Scientist: The target is a DUF2489 domain-containing protein from Xanthomonadaceae, possibly just one domain of it, and the binder is a 63-residue minibinder.

Target sequence: MTQHMSHEEYIQSVRTRVVEICSGILDGTFPVLEGCRLLSSLRWEAQVDQSDTDFDTFTAIDSETDALPIGEVRRNWDPEALQALEPEIRSATEWASSLALPACKAVVQRFGA

Starting design: NEEKKIKLLKKYIRKVKKLEKRLIRALSNDQKHGASKESKESVVKSFEKEKEALTKKYLKKIK

The predicted pose of the binder on its target:
Amino acid sequence: MTQHMSHEEYIQSVRTRVVEICSGILDGTFPVLEGCRLLSSLRWEAQVDQSDTDFDTFTAIDSETDALPIGEVRRNWDPEALQALEPEIRSATEWASSLALPACKAVVQRFGA
Amino acid sequence: NEEKKIKLLKKYIRKVKKLEKRLIRALSNDQKHGASKESKESVVKSFEKEKEALTKKYLKKIK
């Protein structure tokens, strides 16, 4: 994949992934906390402007929730501890959705149009 | 108090390490795909800007 791909093609592949994640958040098929974490991590490789407020939103959500066991890291956690954290994860998800949905709409419009 | 400050410092260090891992990954991908010196320098500049913002945030919280 990467051996024969130009830098411009790589950037576009990352931007396509960004649109896929944002679209999944918007239609409810991708978990919002995991999505924001991924979007924040892709910011530099997608060549997003340093002043981009939508990606600042994803980074802020990731920063506020990065202690929560989300995605694959959950397998490293005691199941009873995970269960005890579910109310916090649910609350964080609701908060994150209120911020992420408008940001995702804007990103899809910018990258998709 | 001192216990709170130590917890904040540990959290700050963890977040800095996360940014460093992102920097290394981004530069490695840039190198693999033949990125220009300007592109690589832009990644480093983004890392420095985010690290500075993180440092300012945590200095305020510790103070």

How does the binder sit?

Colleague: All structures and binding effects here are computed, not measured. The binder has two helices joined by a loop. Its first helix runs from the target's Asp62, Ser63 and Asp66, past Trp44 and Glu45, to His7 and Tyr10. The loop rests against target His7, and the second helix returns past Trp44 and Gln50. Each variant is compared with the reference, meaning the best design so far.

Scientist: Binder Arg22, in the first helix, lies against target Ser41 and Trp44. What does p.Arg22Met do?

Colleague: It gives a large predicted gain and becomes the reference. Met22 keeps those neighbours and also touches target Arg43, which now forms a salt bridge with binder Glu50. Methionine probably suits the tryptophan's nonpolar surface, and removing a positive charge may make it easier for Arg43 to approach.

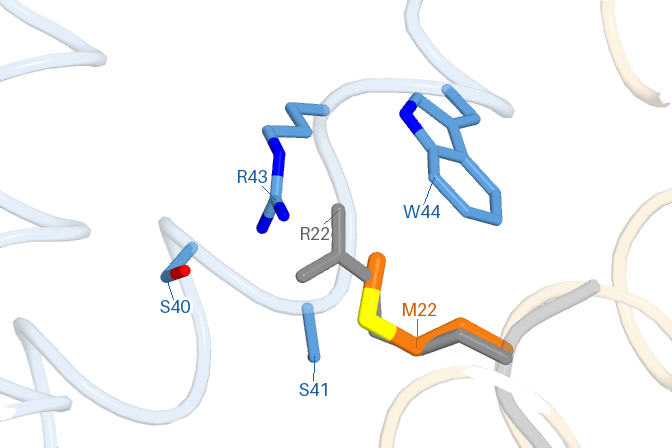
The p.Arg22Met site with target Ser41, Arg43 and Trp44, showing the old side chain in gray, the new one in orange and target residues in blue. Each close-up shows one of several predicted models, with close polar atoms joined by dashes; a bond that most other predictions lack is treated as absent in the text.

Scientist: In the second helix, binder Phe47 also rests on target Trp44. What about p.Phe47Tyr?

Colleague: The score is essentially unchanged, so Phe47 stays. Tyrosine meets the same tryptophan, and its added hydroxyl appears to contribute little.

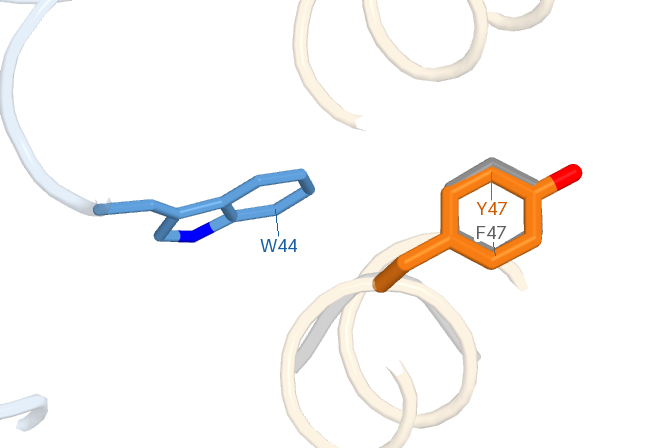
The p.Phe47Tyr site beside target Trp44.

Scientist: Besides pairing with target Arg43, nearby binder Glu50 hydrogen-bonds to Trp44 and lies against it. How does p.Glu50Met fare?

Colleague: It is far inferior by the score and is dropped. The prediction finds no reliable placement for the binder, so there are no new contacts to read. Methionine has a similar reach but no carboxylate, which suggests that the polar interactions matter here.

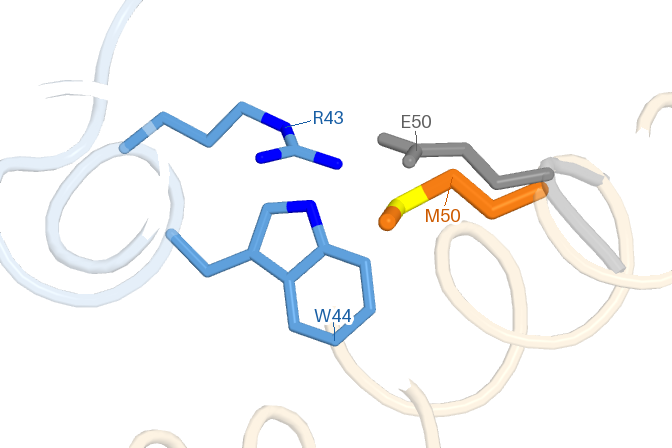
The p.Glu50Met variant laid onto the reference pose, with target Arg43 and Trp44.

Scientist: Farther along that helix, binder Lys57 only grazes target Ser63 in the reference. And p.Lys57Arg?

Colleague: Predicted affinity holds about level, and lysine is kept. Arginine finds no consistent partner on the target, as might be expected at the fringe of the interface.

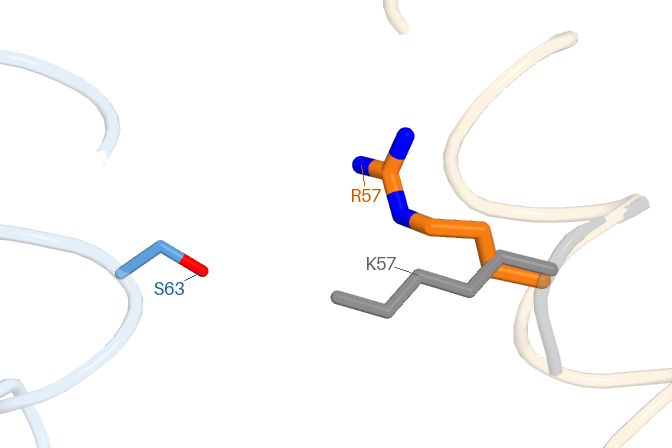
The p.Lys57Arg site near target Ser63.

Scientist: Binder Ala35 sits in the loop, against target His7. What happens with p.Ala35Leu?

Colleague: That is expected to reduce affinity sharply, so alanine remains. No dependable binding arrangement emerges. Leucine may be too bulky for the space between the loop and the target, though that is only an inference.

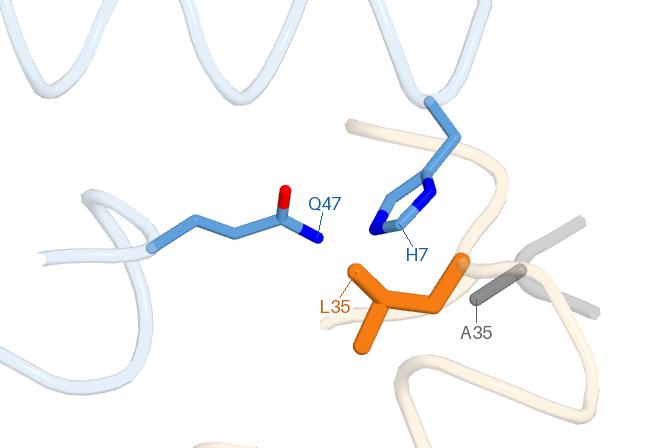
The p.Ala35Leu variant laid onto the reference pose, with target His7 and Gln47.

Scientist: Back in the first helix, binder Arg25 hydrogen-bonds to the backbone of target Ser41 and lies against Glu45, forming a salt bridge. What comes of p.Arg25Tyr?

Colleague: A large predicted loss, and Arg25 stays. The binder's position becomes uncertain. Tyrosine cannot supply the positive charge that complements Glu45, and its rigid ring may be poorly shaped to reach the backbone.

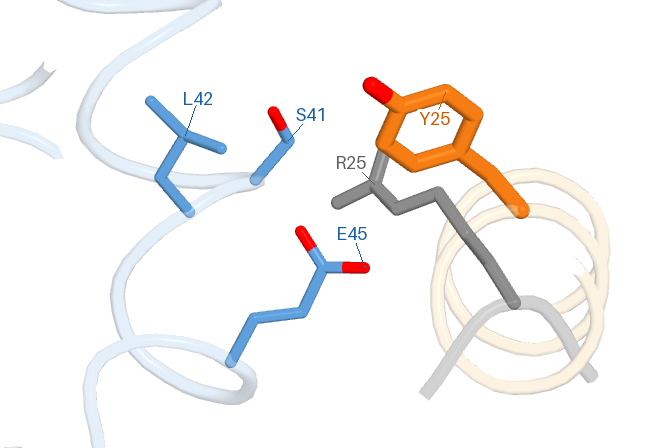
The p.Arg25Tyr site with target Ser41, Leu42 and Glu45.

Scientist: Earlier in that helix, binder Arg14 has a salt bridge with target Asp66. How does p.Arg14Tyr compare?

Colleague: The two score about equally, so the reference stands. Tyrosine rests against Asp66 without the charge pairing. This bridge may be dispensable because binder Lys15 also pairs with that aspartate.

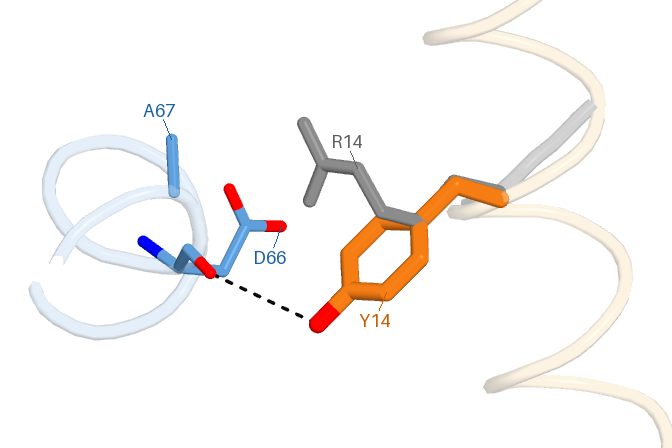
The p.Arg14Tyr site with target Asp66 and Ala67.

Scientist: Near the loop end of the first helix, binder Asp30 hydrogen-bonds to target His7. What is the effect of p.Asp30Phe?

Colleague: It is expected to enhance affinity, and it joins Met22 in the new reference. Phe30 nestles against target His7, Tyr10, Ile11 and Glu45. Elsewhere, binder Val43 gains contact with target Trp44, while binder His33 loses its packing against His7. Covering this partly aromatic, partly aliphatic patch seems to be worth more than the aspartate's hydrogen bond.

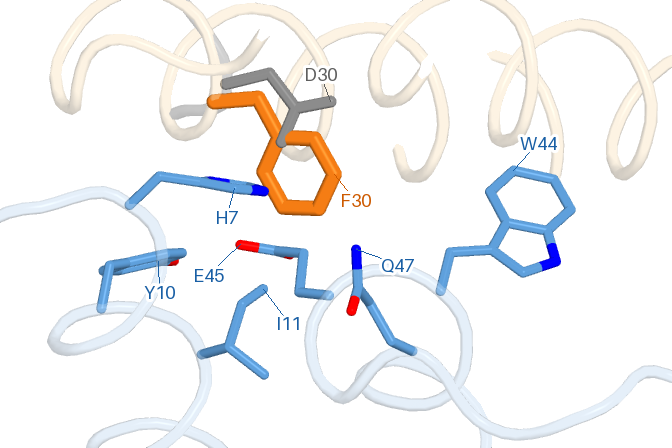
The p.Asp30Phe site with target His7, Tyr10, Ile11 and Glu45.

Scientist: With Phe30 present, binder Phe47 still leans on target Trp44. What does p.Phe47Tyr do in this setting?

Colleague: Again there is no appreciable predicted change, and phenylalanine is retained. Tyr47 keeps the tryptophan contact, and binder Lys49 picks up a hydrogen bond to target Gln50 without evident benefit. Either ring seems to serve.

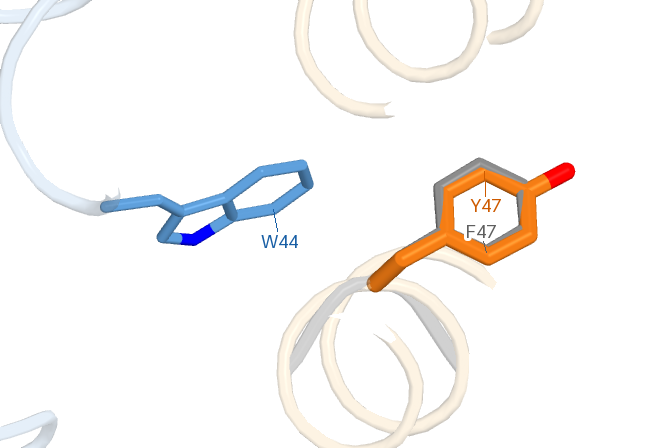
The p.Phe47Tyr replacement in the Phe30 design, beside target Trp44.

Scientist: Binder Phe30 spans target His7, Tyr10, Ile11 and Glu45. What about p.Phe30Leu?

Colleague: Leucine is inferior by the score, so Phe30 stays. Of those partners, Leu30 reaches only Tyr10, although binder Ala26 gains contact with target Trp44. Being hydrophobic is apparently not enough, and the broad ring probably covers the patch better.

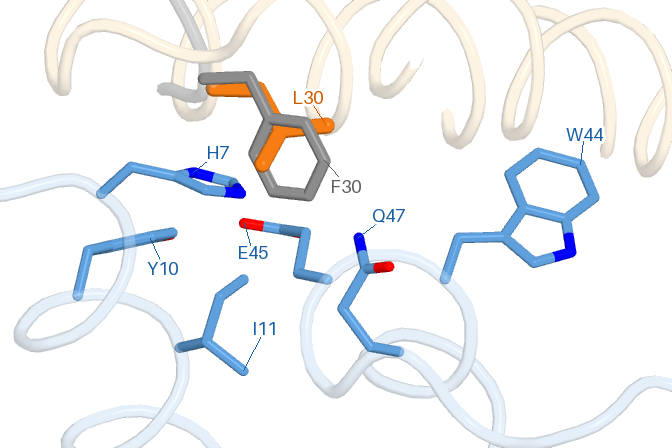
The p.Phe30Leu site with target His7, Tyr10, Ile11 and Glu45.

Scientist: Next door, binder Asn29 hydrogen-bonds to target Tyr10 and Glu45 and lies against the tyrosine. How does p.Asn29Lys turn out?

Colleague: It is about neutral in the predictions and is not carried forward. Lys29 still touches Tyr10 but lacks the hydrogen bonds. Binder Arg25 loses its bond to the target's Ser41 backbone and binder Ala26 parts from Glu45, while binder His33 gains a hydrogen bond to the backbone of target Met5. These shifts may offset one another.

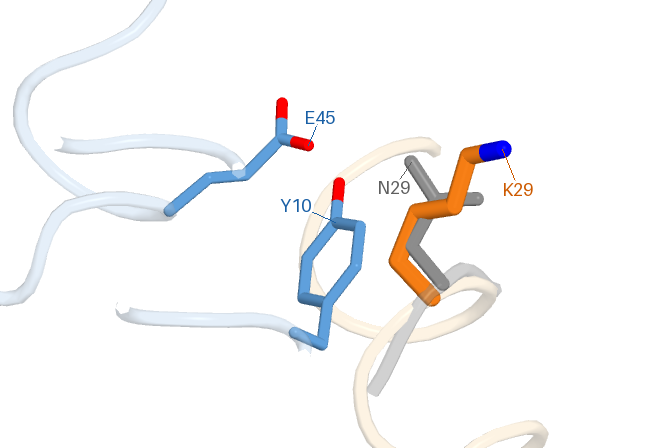
The p.Asn29Lys site with target Tyr10 and Glu45.

Scientist: Binder Met22 sits against target Ser41, Arg43 and Trp44. What follows from p.Met22Gln?

Colleague: A predicted loss, leaving methionine in place. Gln22 hydrogen-bonds to Arg43 and still meets Trp44, as binder Ala26 now does too, but the Ser41 contact is gone. Glutamine is uncharged and similar in size, so methionine's advantage probably involves nonpolar packing as well as the absence of arginine's charge.

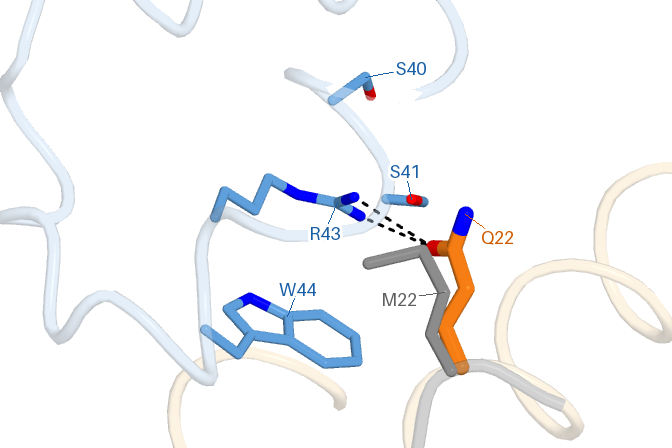
The p.Met22Gln site with target Ser41, Arg43 and Trp44.

Scientist: At the tip of the first helix, binder His33 touches target Met5 and Tyr10, and its backbone hydrogen-bonds to that of His7. And p.His33Leu?

Colleague: The variant is far inferior by the score, so histidine is kept. Leu33 contacts target Ser6, His7 and Tyr10, but the Met5 contact and the backbone bond disappear. Binder Phe30 also comes away from Ile11 and Glu45. Leucine has the same backbone groups, so the likely cause is a change in side-chain shape that reseats this end of the binder.

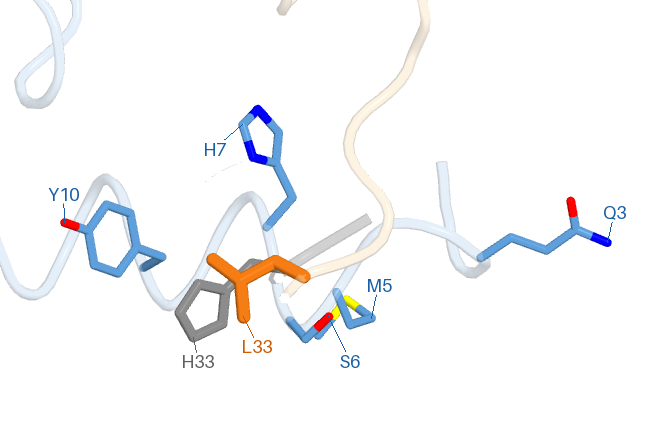
The p.His33Leu site with target Met5, Ser6, His7 and Tyr10.

Scientist: In the current reference, binder Arg25 still bonds to the target's Ser41 backbone and pairs with Glu45. How does p.Arg25Tyr do alongside Phe30?

Colleague: It is expected to reduce affinity, though less severely than before, and is set aside. This time the binder has a readable position, with Tyr25 against Glu45 and neither of arginine's polar links. A new hydrogen bond from binder Ser39 to target His7 does not compensate. Both results suggest that this spot prefers a positively charged hydrogen-bond donor.

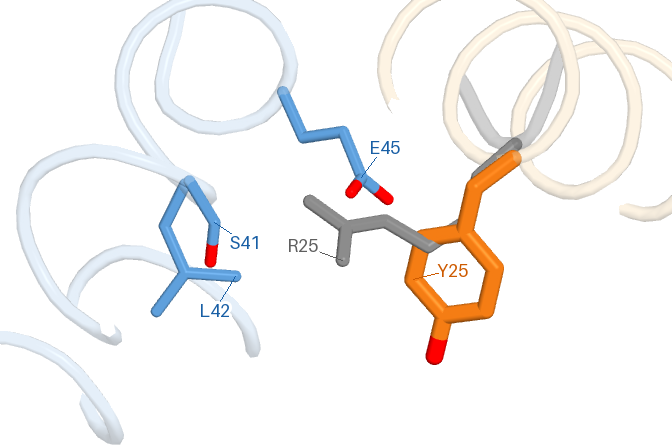
The p.Arg25Tyr replacement in the Phe30 design, with target Ser41, Leu42 and Glu45.

Scientist: Binder Glu50 still engages target Arg43 and Trp44. What does p.Glu50Tyr give?

Colleague: A large predicted loss, with no trustworthy placement of the binder, so Glu50 stays. Tyrosine can pack and form hydrogen bonds, but it is bulkier and has no negative charge to offer Arg43.

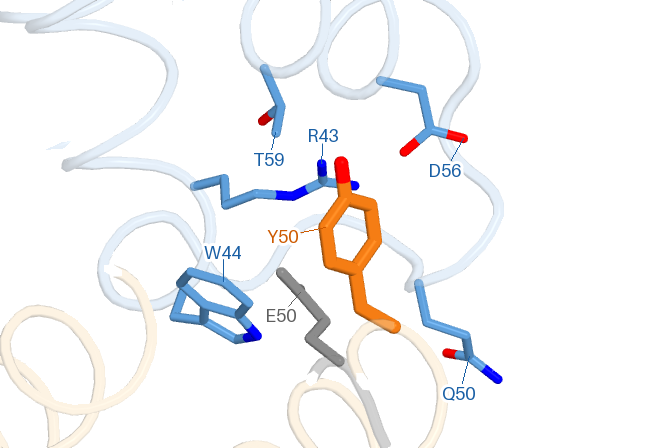
The p.Glu50Tyr site with target Arg43, Trp44 and Gln50.

Scientist: And p.Glu50Val, at the same position beside target Arg43 and Trp44?

Colleague: Valine is also expected to reduce affinity greatly and is discarded. The docking is again unresolved. With flexible, aromatic and small side chains all faring poorly, the missing carboxylate is the simplest shared explanation.

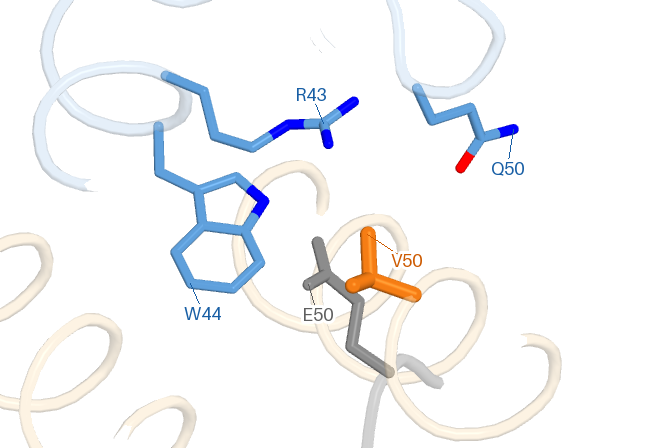
The p.Glu50Val site with target Arg43, Trp44 and Gln50.

Scientist: In the loop, binder Ala35 remains against target His7. What about p.Ala35Val?

Colleague: The score hardly moves, and alanine is retained. Val35 touches target His7 and Tyr10, but binder Phe30 loses His7 and Ile11, and binder His33 loses its backbone bond to His7. Valine seems to fit at some cost to its neighbours. That agrees with leucine being too large, although leucine appears only in the Asp30 background.

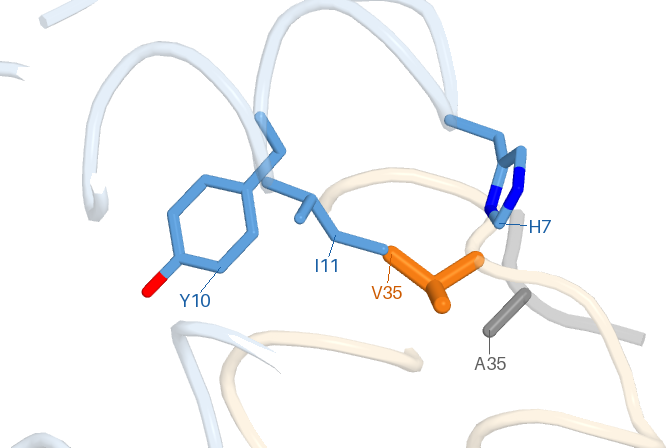
The p.Ala35Val site with target His7, Tyr10 and Ile11.

Scientist: Which design comes out best overall?

Colleague: The one carrying p.Arg22Met and p.Asp30Phe. It is far superior to the start by the score, and its interface is predicted with confidence.

Final design: NEEKKIKLLKKYIRKVKKLEKMLIRALSNFQKHGASKESKESVVKSFEKEKEALTKKYLKKIK

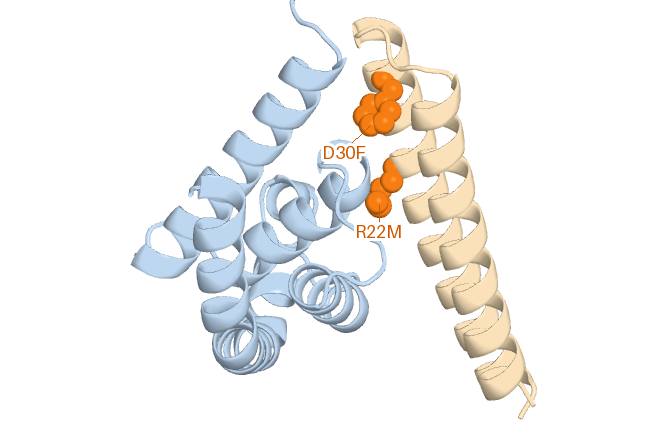
The final complex, with the target in pale blue, the binder in pale orange and the side chains that differ from the start as orange spheres.

Scientist: So what does this target want from a binder?

Colleague: The predictions favor nonpolar cover for target Trp44, supplied by binder Leu19, Met22, Val43 and Phe47. Methionine outdoes arginine and glutamine at position 22, while either phenylalanine or tyrosine suits 47. They also favor complementary charges on either side, with binder Glu50 for target Arg43 and binder Arg25 for target Glu45.

At the target's His7, Tyr10 and Ile11, they favor a broad aromatic ring at binder position 30, histidine at 33 and a small residue at 35. Binder positions 14, 29 and 57 tolerate the replacements tried, without predicted gain. The things to avoid are removing the charges at 25 and 50, making 22 polar, and putting leucine at 30, 33 or 35.